# Side-chain requirements for a nanobody against a MafI family immunity protein

A helical protein surface that mixes greasy and charged side chains poses a problem of balance. A binder has to cover leucine and aromatic groups without stripping water from neighbouring lysines and glutamates, unless it can offer them polar partners in return. The site considered here is such a surface, on a MafI family immunity protein from Alteromonadales. All structures and binding outcomes below are computed predictions, and none has been measured experimentally.

The target sequence, which may be one domain of the protein: MSTTEKWKLISEELLAAYKLLPSDIKESDFGYSKEDFLHYLSVNELRLAMEELDGVMENNISPGVLFWEHMINAANLMNRPEHATKYERFKIAT

The starting nanobody (VHH): EVQLVESGGGVVQPGGSLRLSCAASGSGFSIFFMYWYRQAAGIERELIATIFADGDTVYVDSVKGRFTISRDNSENTMYLQMNSLRAEDTGLYYCAAYILRGLEVDLYWGQGTLVTVSS

This is the structural model for those sequences.
Amino acid sequence: MSTTEKWKLISEELLAAYKLLPSDIKESDFGYSKEDFLHYLSVNELRLAMEELDGVMENNISPGVLFWEHMINAANLMNRPEHATKYERFKIAT
Amino acid sequence: EVQLVESGGGVVQPGGSLRLSCAASGSGFSIFFMYWYRQAAGIERELIATIFADGDTVYVDSVKGRFTISRDNSENTMYLQMNSLRAEDTGLYYCAAYILRGLEVDLYWGQGTLVTVSS
Repeated sequence: MSTTEKWKLISEELLAAYKLLPSDIKESDFGYSKEDFLHYLSVNELRLAMEELDGVMENNISPGVLFWEHMINAANLMNRPEHATKYERFKIAT
Repeated sequence: EVQLVESGGGVVQPGGSLRLSCAASGSGFSIFFMYWYRQAAGIERELIATIFADGDTVYVDSVKGRFTISRDNSENTMYLQMNSLRAEDTGLYYCAAYILRGLEVDLYWGQGTLVTVSS
């Protein structure tokens, strides 16, 4: 899998997760935001985008199993097993 | 509504050059990622180049050093400079872009421009 294909797949998974976010989001204690997620994604900061997206949900009810599945897929494509493990736990708790 | 329109395709000899353009029409949007894909006859569409909002670029190995993607945000236009063209570069070239409208992000496709590398 080429670097371009890998980055495209990661970006698509994160965007798919983003589209599953509820319309009203309780504000993060640490200032995570939809706007910052979109910015990180736009400048190819994929790790920061992924971390921002999971941070956006910190004070919110889970957006559902599909959201976490996309996050897990992104984490695996990025070879970040700690993130993937965390998201598996969130998926199960959903 | 946003539309992507490719242009600049044509017939060129091996070793030749072409410059493709992809213009985004409409208003009230910004562009995230822009992509060039190509599709040879009987083959699935292949992603060949990506340009990010900050101007960073990524290429597949088969085009590195020969193709250059660039963008002009003031014109909402992306370019693909193709040099040292080979017969295997023949195909239909598509642009695609993730486009942001407010907080909504969607993928848009052009209709393609044909590149034929033939003696």

Residues are numbered sequentially along each chain, not by an antibody scheme, and the nanobody's binding loops are called CDR1, CDR2 and CDR3. All mutations are in the nanobody. Each mutant is made from the best design so far and compared with it.

## 1. V105Y

V105 in CDR3 rests against target L15, and its backbone forms a hydrogen bond to target K19. With tyrosine here, predicted affinity is far lower. The nanobody can no longer be placed reliably, so its new contacts are unknown. An aromatic ring may be too large for the space that valine occupies. V105 stays.

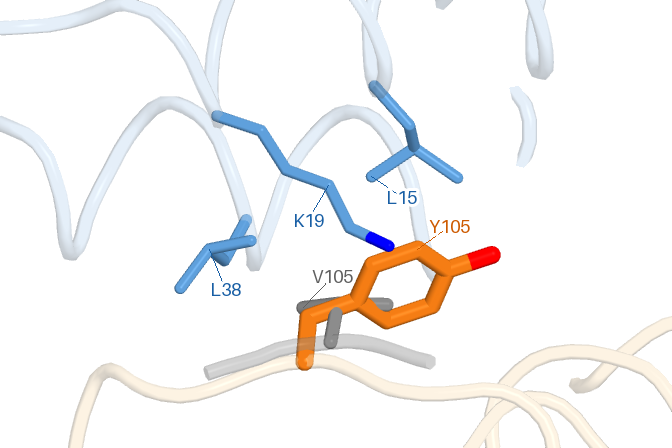
V105Y beside target L15, K19 and L38, with the old side chain in gray, the new one in orange and target residues in blue. Dashes in these pictures mark polar contacts in a single prediction; only those that persist from model to model count as bonds in the text.

## 2. F32W/D106W

Tryptophans replace both F32 in CDR1, which contacts target L38, L41 and S42, and D106 in CDR3, which forms a salt bridge with target K19. The modelled interaction gets much weaker, and no dependable binding geometry emerges. Added bulk at either position or the loss of the charge pair could be responsible, but this mutant cannot separate them. Neither mutation is kept.

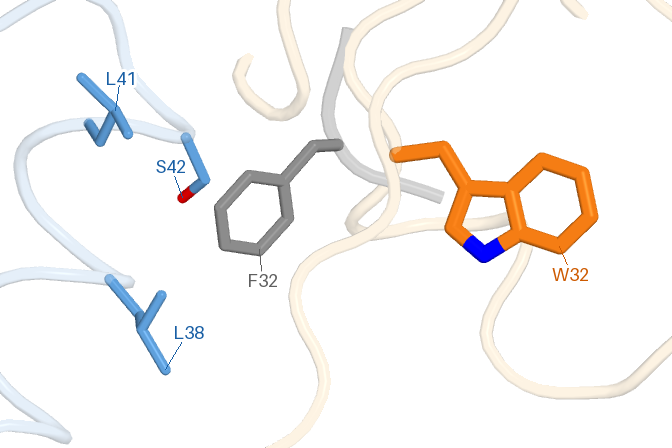
F32W near target L38, L41 and S42, with the mutant laid onto the earlier design's pose.

## 3. F33V

The ring of F33 in CDR1 lies against target S11, L41 and S42. Substituting valine lowers predicted affinity and leaves the arrangement of the complex uncertain. Valine is also hydrophobic, but it is probably too short to span the surface that the ring covers. F33 is retained.

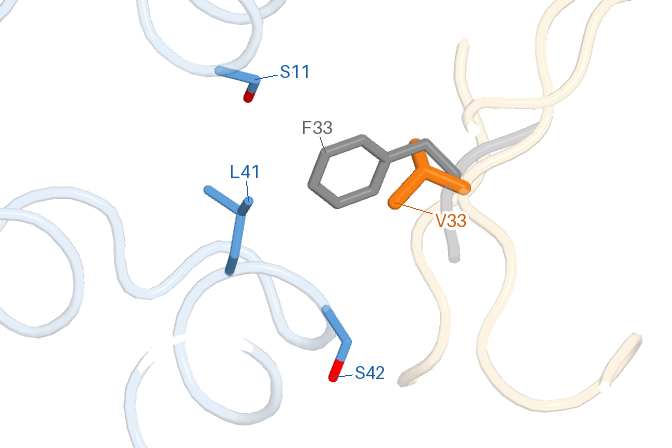
F33V near target S11, L41 and S42, with the mutant superimposed on the earlier design's pose.

## 4. L103V

L103 in CDR3 touches target K34 and E35, while its backbone hydrogen-bonds to target Y18. On the change to valine, the modelled interaction gets weaker. The mutant has no well-defined position on the target. Leucine plausibly reaches the hydrocarbon stems of the two charged residues better than a shorter side chain can, and it remains in place.

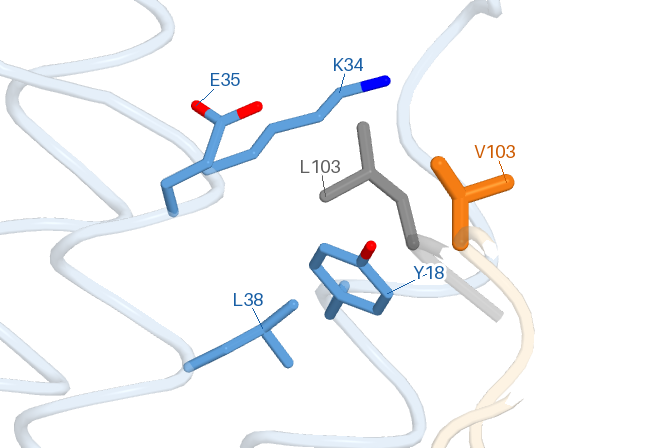
L103V with target Y18, K34, E35 and L38.

## 5. Y98W

Y98 in CDR3, which contacts target L15, becomes tryptophan. Predicted affinity is higher. W98 keeps the contact with target L15 and also meets target E12, suggesting that its fused rings cover more of this helix face. The mutant becomes the best design so far.

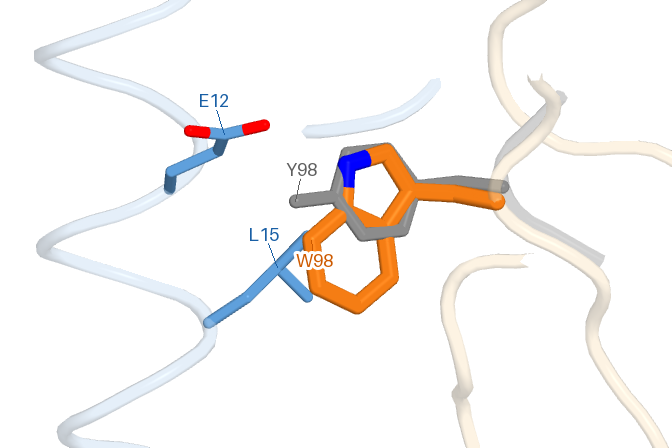
Y98W with target E12 and L15.

## 6. F52T

Threonine replaces F52 in CDR2, whose ring sits against target W7 and N44. The modelled interaction is about as strong as before. T52 loses both contacts and only grazes target S42, so the contacts do not explain the tolerance. The ring may contribute less than its position suggests. In the absence of a gain, F52 stays.

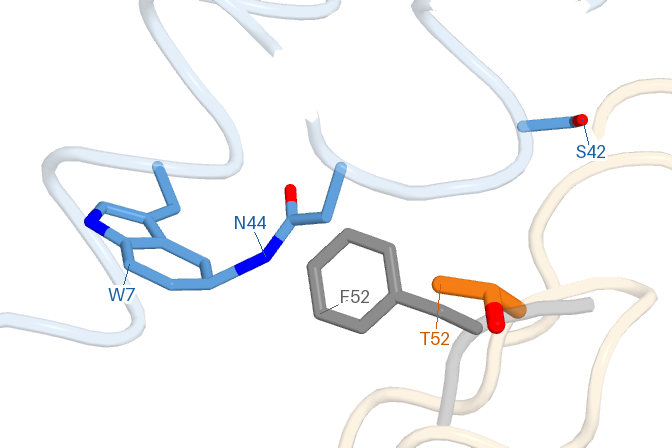
F52T with target W7, S42 and N44.

## 7. V105L

Leucine adds one carbon to V105, the CDR3 residue that touches target L15 and bonds through its backbone to target K19. Predicted affinity is much lower, and the complex is too uncertain for contacts to be assigned. Since tyrosine behaves similarly, the likely constraint is size or shape, which hydrophobicity alone does not satisfy. Valine is kept.

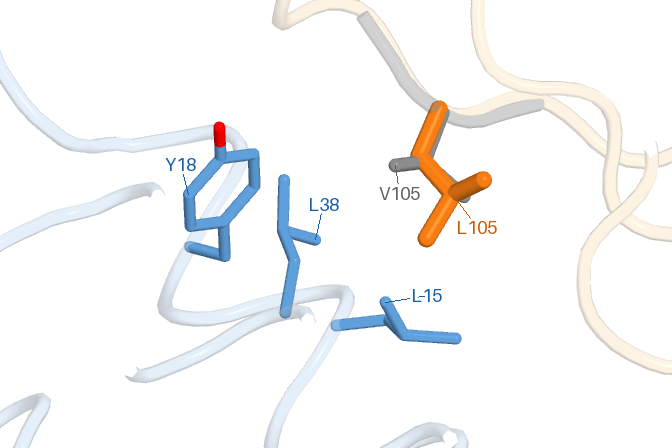
V105L with target L15, Y18 and L38.

## 8. L103Q

L103, which lies along target K34 and E35 and makes a backbone hydrogen bond to target Y18, is changed to glutamine. The modelled interaction gets far weaker, with no trustworthy placement of the nanobody. Together with the valine result, this suggests that the position needs both reach and nonpolar character, despite its charged neighbours. The mutation is discarded.

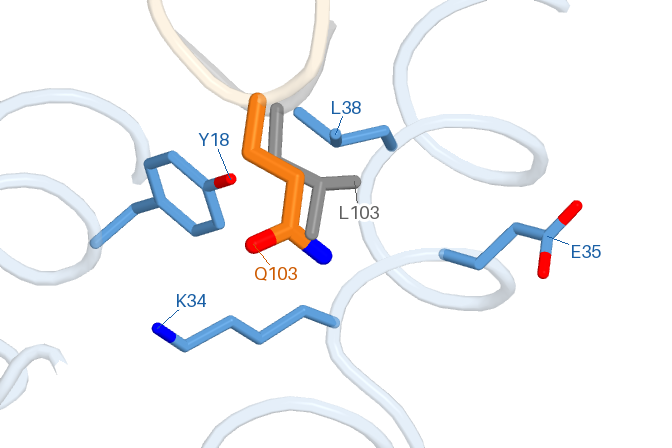
L103Q with target Y18, K34, E35 and L38.

## 9. Y35F

Y35 in CDR1 contacts target K8, and phenylalanine removes only its hydroxyl. The result is lower predicted affinity. F35 makes no persistent contact with the target, and nanobody F32 loses its contact with target L41. The hydroxyl may help to seat CDR1 against a polar part of the surface. Y35 is retained.

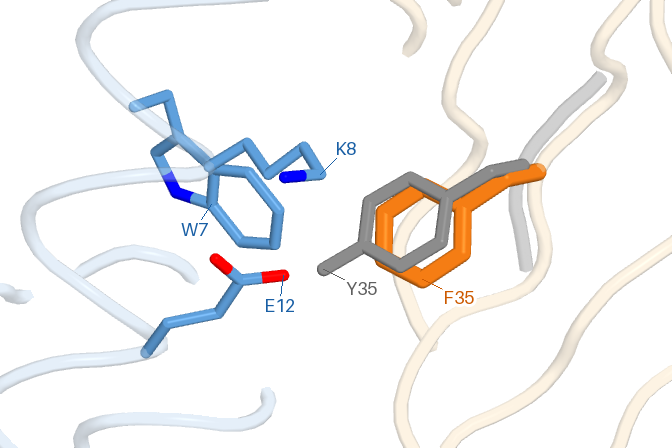
Y35F with target W7, K8 and E12.

## 10. F32L

Leucine takes the place of F32, the CDR1 ring that meets target L38, L41 and S42. The modelled interaction gets stronger. L32 still touches target L38 and S42, though not L41. Nanobody F33 trades target S11 for W7, while nanobody Y35 and W98 lose contact with target K8 and E12, respectively. These changes do not readily explain the gain, although a smaller side chain may let the loop settle more comfortably. F32L is carried forward with Y98W.

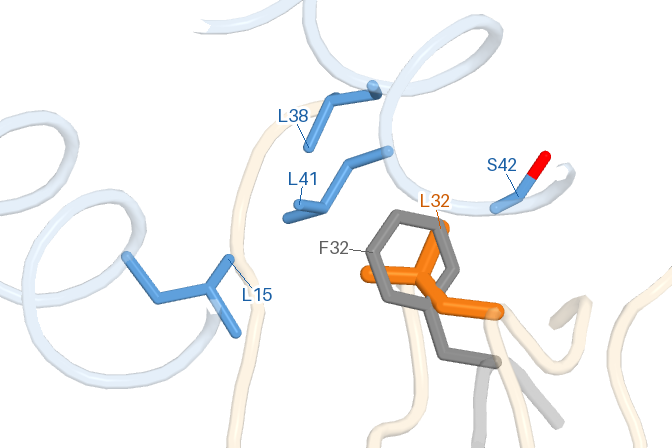
F32L with target L15, L38, L41 and S42.

## 11. Y35N/V58T

In the best design so far, Y35 lies against target W7, and V58 in CDR2 against target T4. Changing them to asparagine and threonine leaves predicted affinity essentially unchanged. Each new residue only brushes its predecessor's partner. Those contacts may be of modest value, or the two mutations may offset each other. Neither is adopted.

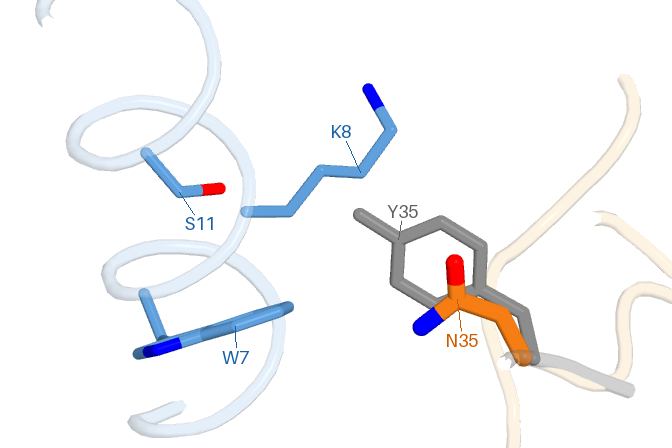
Y35N from the double mutant, with target W7, K8 and S11.

## 12. Y35N

Here the replacement of Y35, next to target W7, by asparagine is made alone. The strength of the modelled interaction hardly changes. N35 has no lasting target contact, while V60 in the nanobody framework gains one with target T4. The ring at position 35 thus seems dispensable in this background when a polar group replaces it. The design keeps Y35.

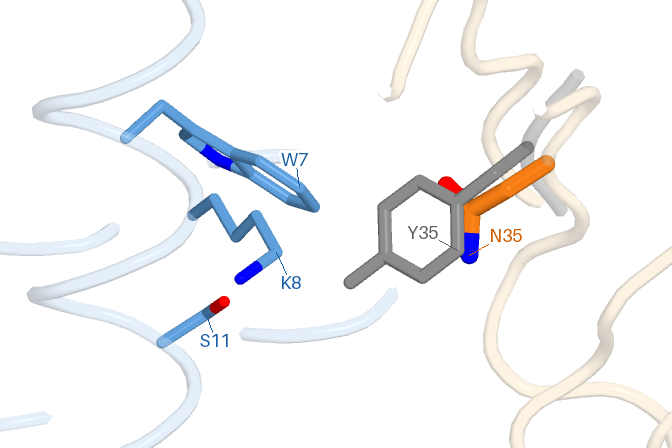
The single mutation Y35N with target W7, K8 and S11.

## 13. Y35V

The same tyrosine, in contact with target W7, now becomes valine. Predicted affinity is lower, and V35 makes only glancing contact with that tryptophan. Lost packing cannot be the whole explanation, because asparagine loses it too. Both nonpolar replacements, phenylalanine and valine, are unfavorable, which suggests a preference for polarity, although their backgrounds differ. Y35 again stays.

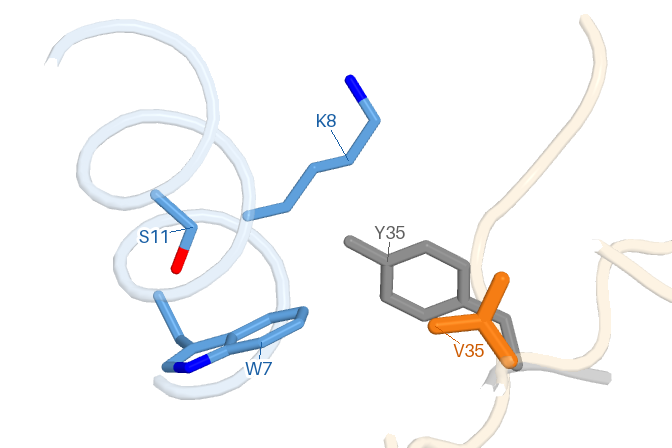
Y35V with target W7, K8 and S11.

## 14. D54N/V58D

Two CDR2 residues change together: D54, which touches target V43, and V58, which touches target T4. The modelled interaction gets stronger. N54 and D58 each keep the old contact and add a hydrogen bond to the backbone of that same target residue. D58 also reaches target W7, which nanobody F33 no longer touches. The new bonds or the relocated negative charge could account for the gain, but neither mutation can be credited alone. Both are carried forward.

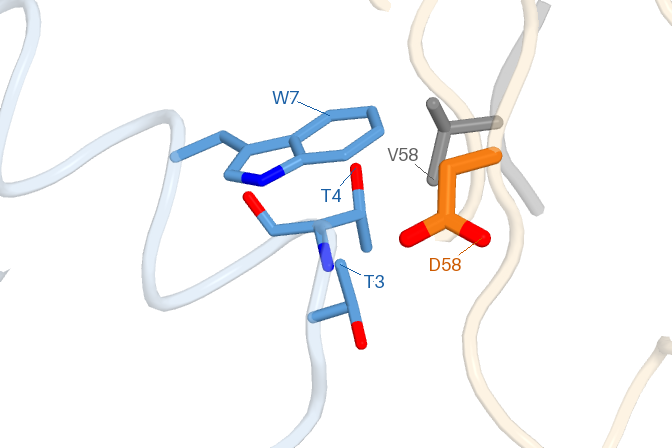
V58D with target T3, T4 and W7.

## 15. T57S

T57 in CDR2 has no consistent contact with the target, and serine removes its methyl group. Predicted affinity is higher. S57 itself only skims target W7, but contacts shift elsewhere. Nanobody F33 gains target L15, nanobody Y35 hydrogen-bonds to target E12, and the backbone of nanobody T50 bonds to target T4. Meanwhile, nanobody Y37 and V105 lose contact with target K8 and Y18, respectively, and nanobody D58 loses its bond to the backbone of target T4. The benefit is probably indirect, with an unbranched side chain letting CDR2 adjust. T57S is kept.

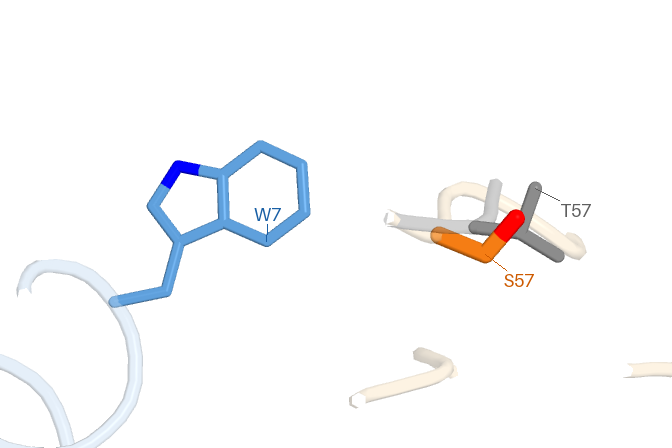
T57S with target W7.

## 16. F52Y/A53N

In CDR2, F52 now contacts target W7, S42, V43, N44 and L46, while its neighbour A53 touches target S42 and shares a backbone-to-backbone hydrogen bond with it. With tyrosine and asparagine in their places, predicted affinity is about the same. Y52 gains a hydrogen bond to target S11 but loses target L46, N53 preserves the alanine's interactions, and nanobody V105 regains target Y18. The new bond may merely repay the cost of removing water from the hydroxyl. The pair is not retained.

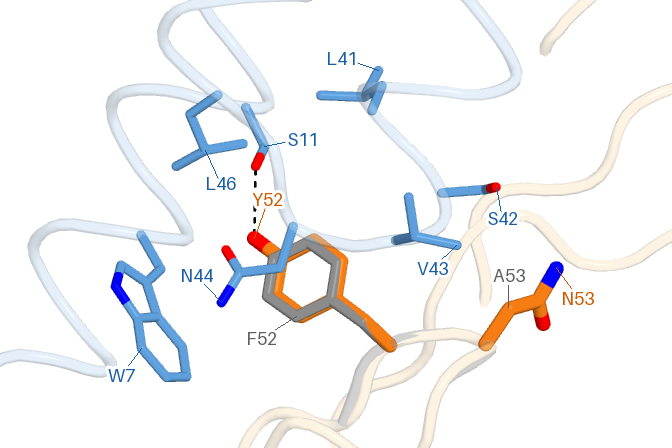
F52Y/A53N with target W7, S11, L41, S42, V43, N44 and L46.

## 17. D106S

Serine replaces D106, the CDR3 partner in the salt bridge with target K19. The modelled interaction is neither appreciably stronger nor weaker. S106 makes no stable target contact, while nanobody V105 gains packing against target Y18 and K19. This may compensate, or the salt bridge may be worth little in competition with water. D106 remains.

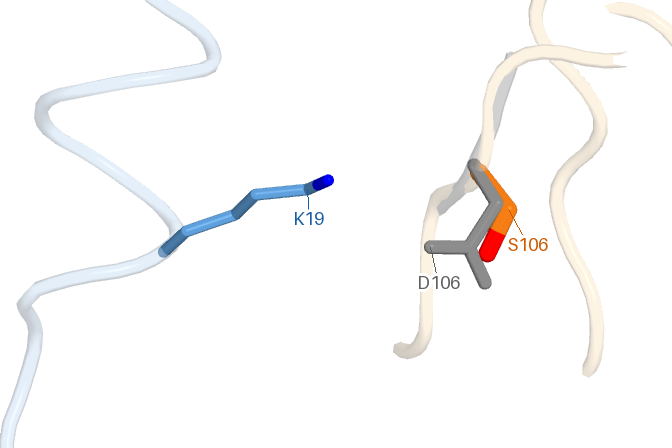
D106S with target K19.

## The final design

The best design overall is mutant 15, which carries F32L/D54N/T57S/V58D/Y98W. Its predicted affinity is far higher than that of the starting nanobody, and its interface is modelled with confidence.

Its sequence: EVQLVESGGGVVQPGGSLRLSCAASGSGFSILFMYWYRQAAGIERELIATIFANGDSDYVDSVKGRFTISRDNSENTMYLQMNSLRAEDTGLYYCAAWILRGLEVDLYWGQGTLVTVSS

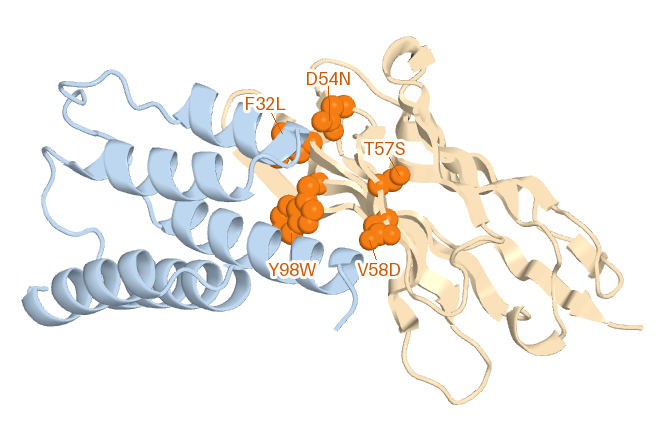
The whole final complex, with the target in pale blue, the nanobody in pale orange and side chains that differ from the start as orange spheres.

## What this target asks of a binder

The predictions favor hydrophobic side chains of closely matched size in CDR1 and CDR3. Large rings suit nanobody position 33, against target S11, L15 and L41, and position 98, where tryptophan covers target L15 and, in the final complex, hydrogen-bonds to target E12. Leucine is favored at position 32, beside target S42, and at position 103, along target K34 and E35. Position 105 is best served by a compact valine against target L15.

Around these contacts, the predictions favor polar groups. Nanobody Y35 bonds to target E12, nanobody T50 to target T4, and the backbone of nanobody A53 to that of target S42. In CDR2, N54 and D58 are favored as a pair, near target V43 and T4 respectively, along with serine at position 57. The nanobody's F52 ring and D106 salt bridge look prominent, yet each can be replaced with little predicted change in the background tested.

The changes to avoid, on these predictions, are enlarging nanobody V105, shortening L103 or making it polar, reducing F33 to valine, placing a wholly nonpolar side chain at position 35, and introducing tryptophans at positions 32 and 106 together.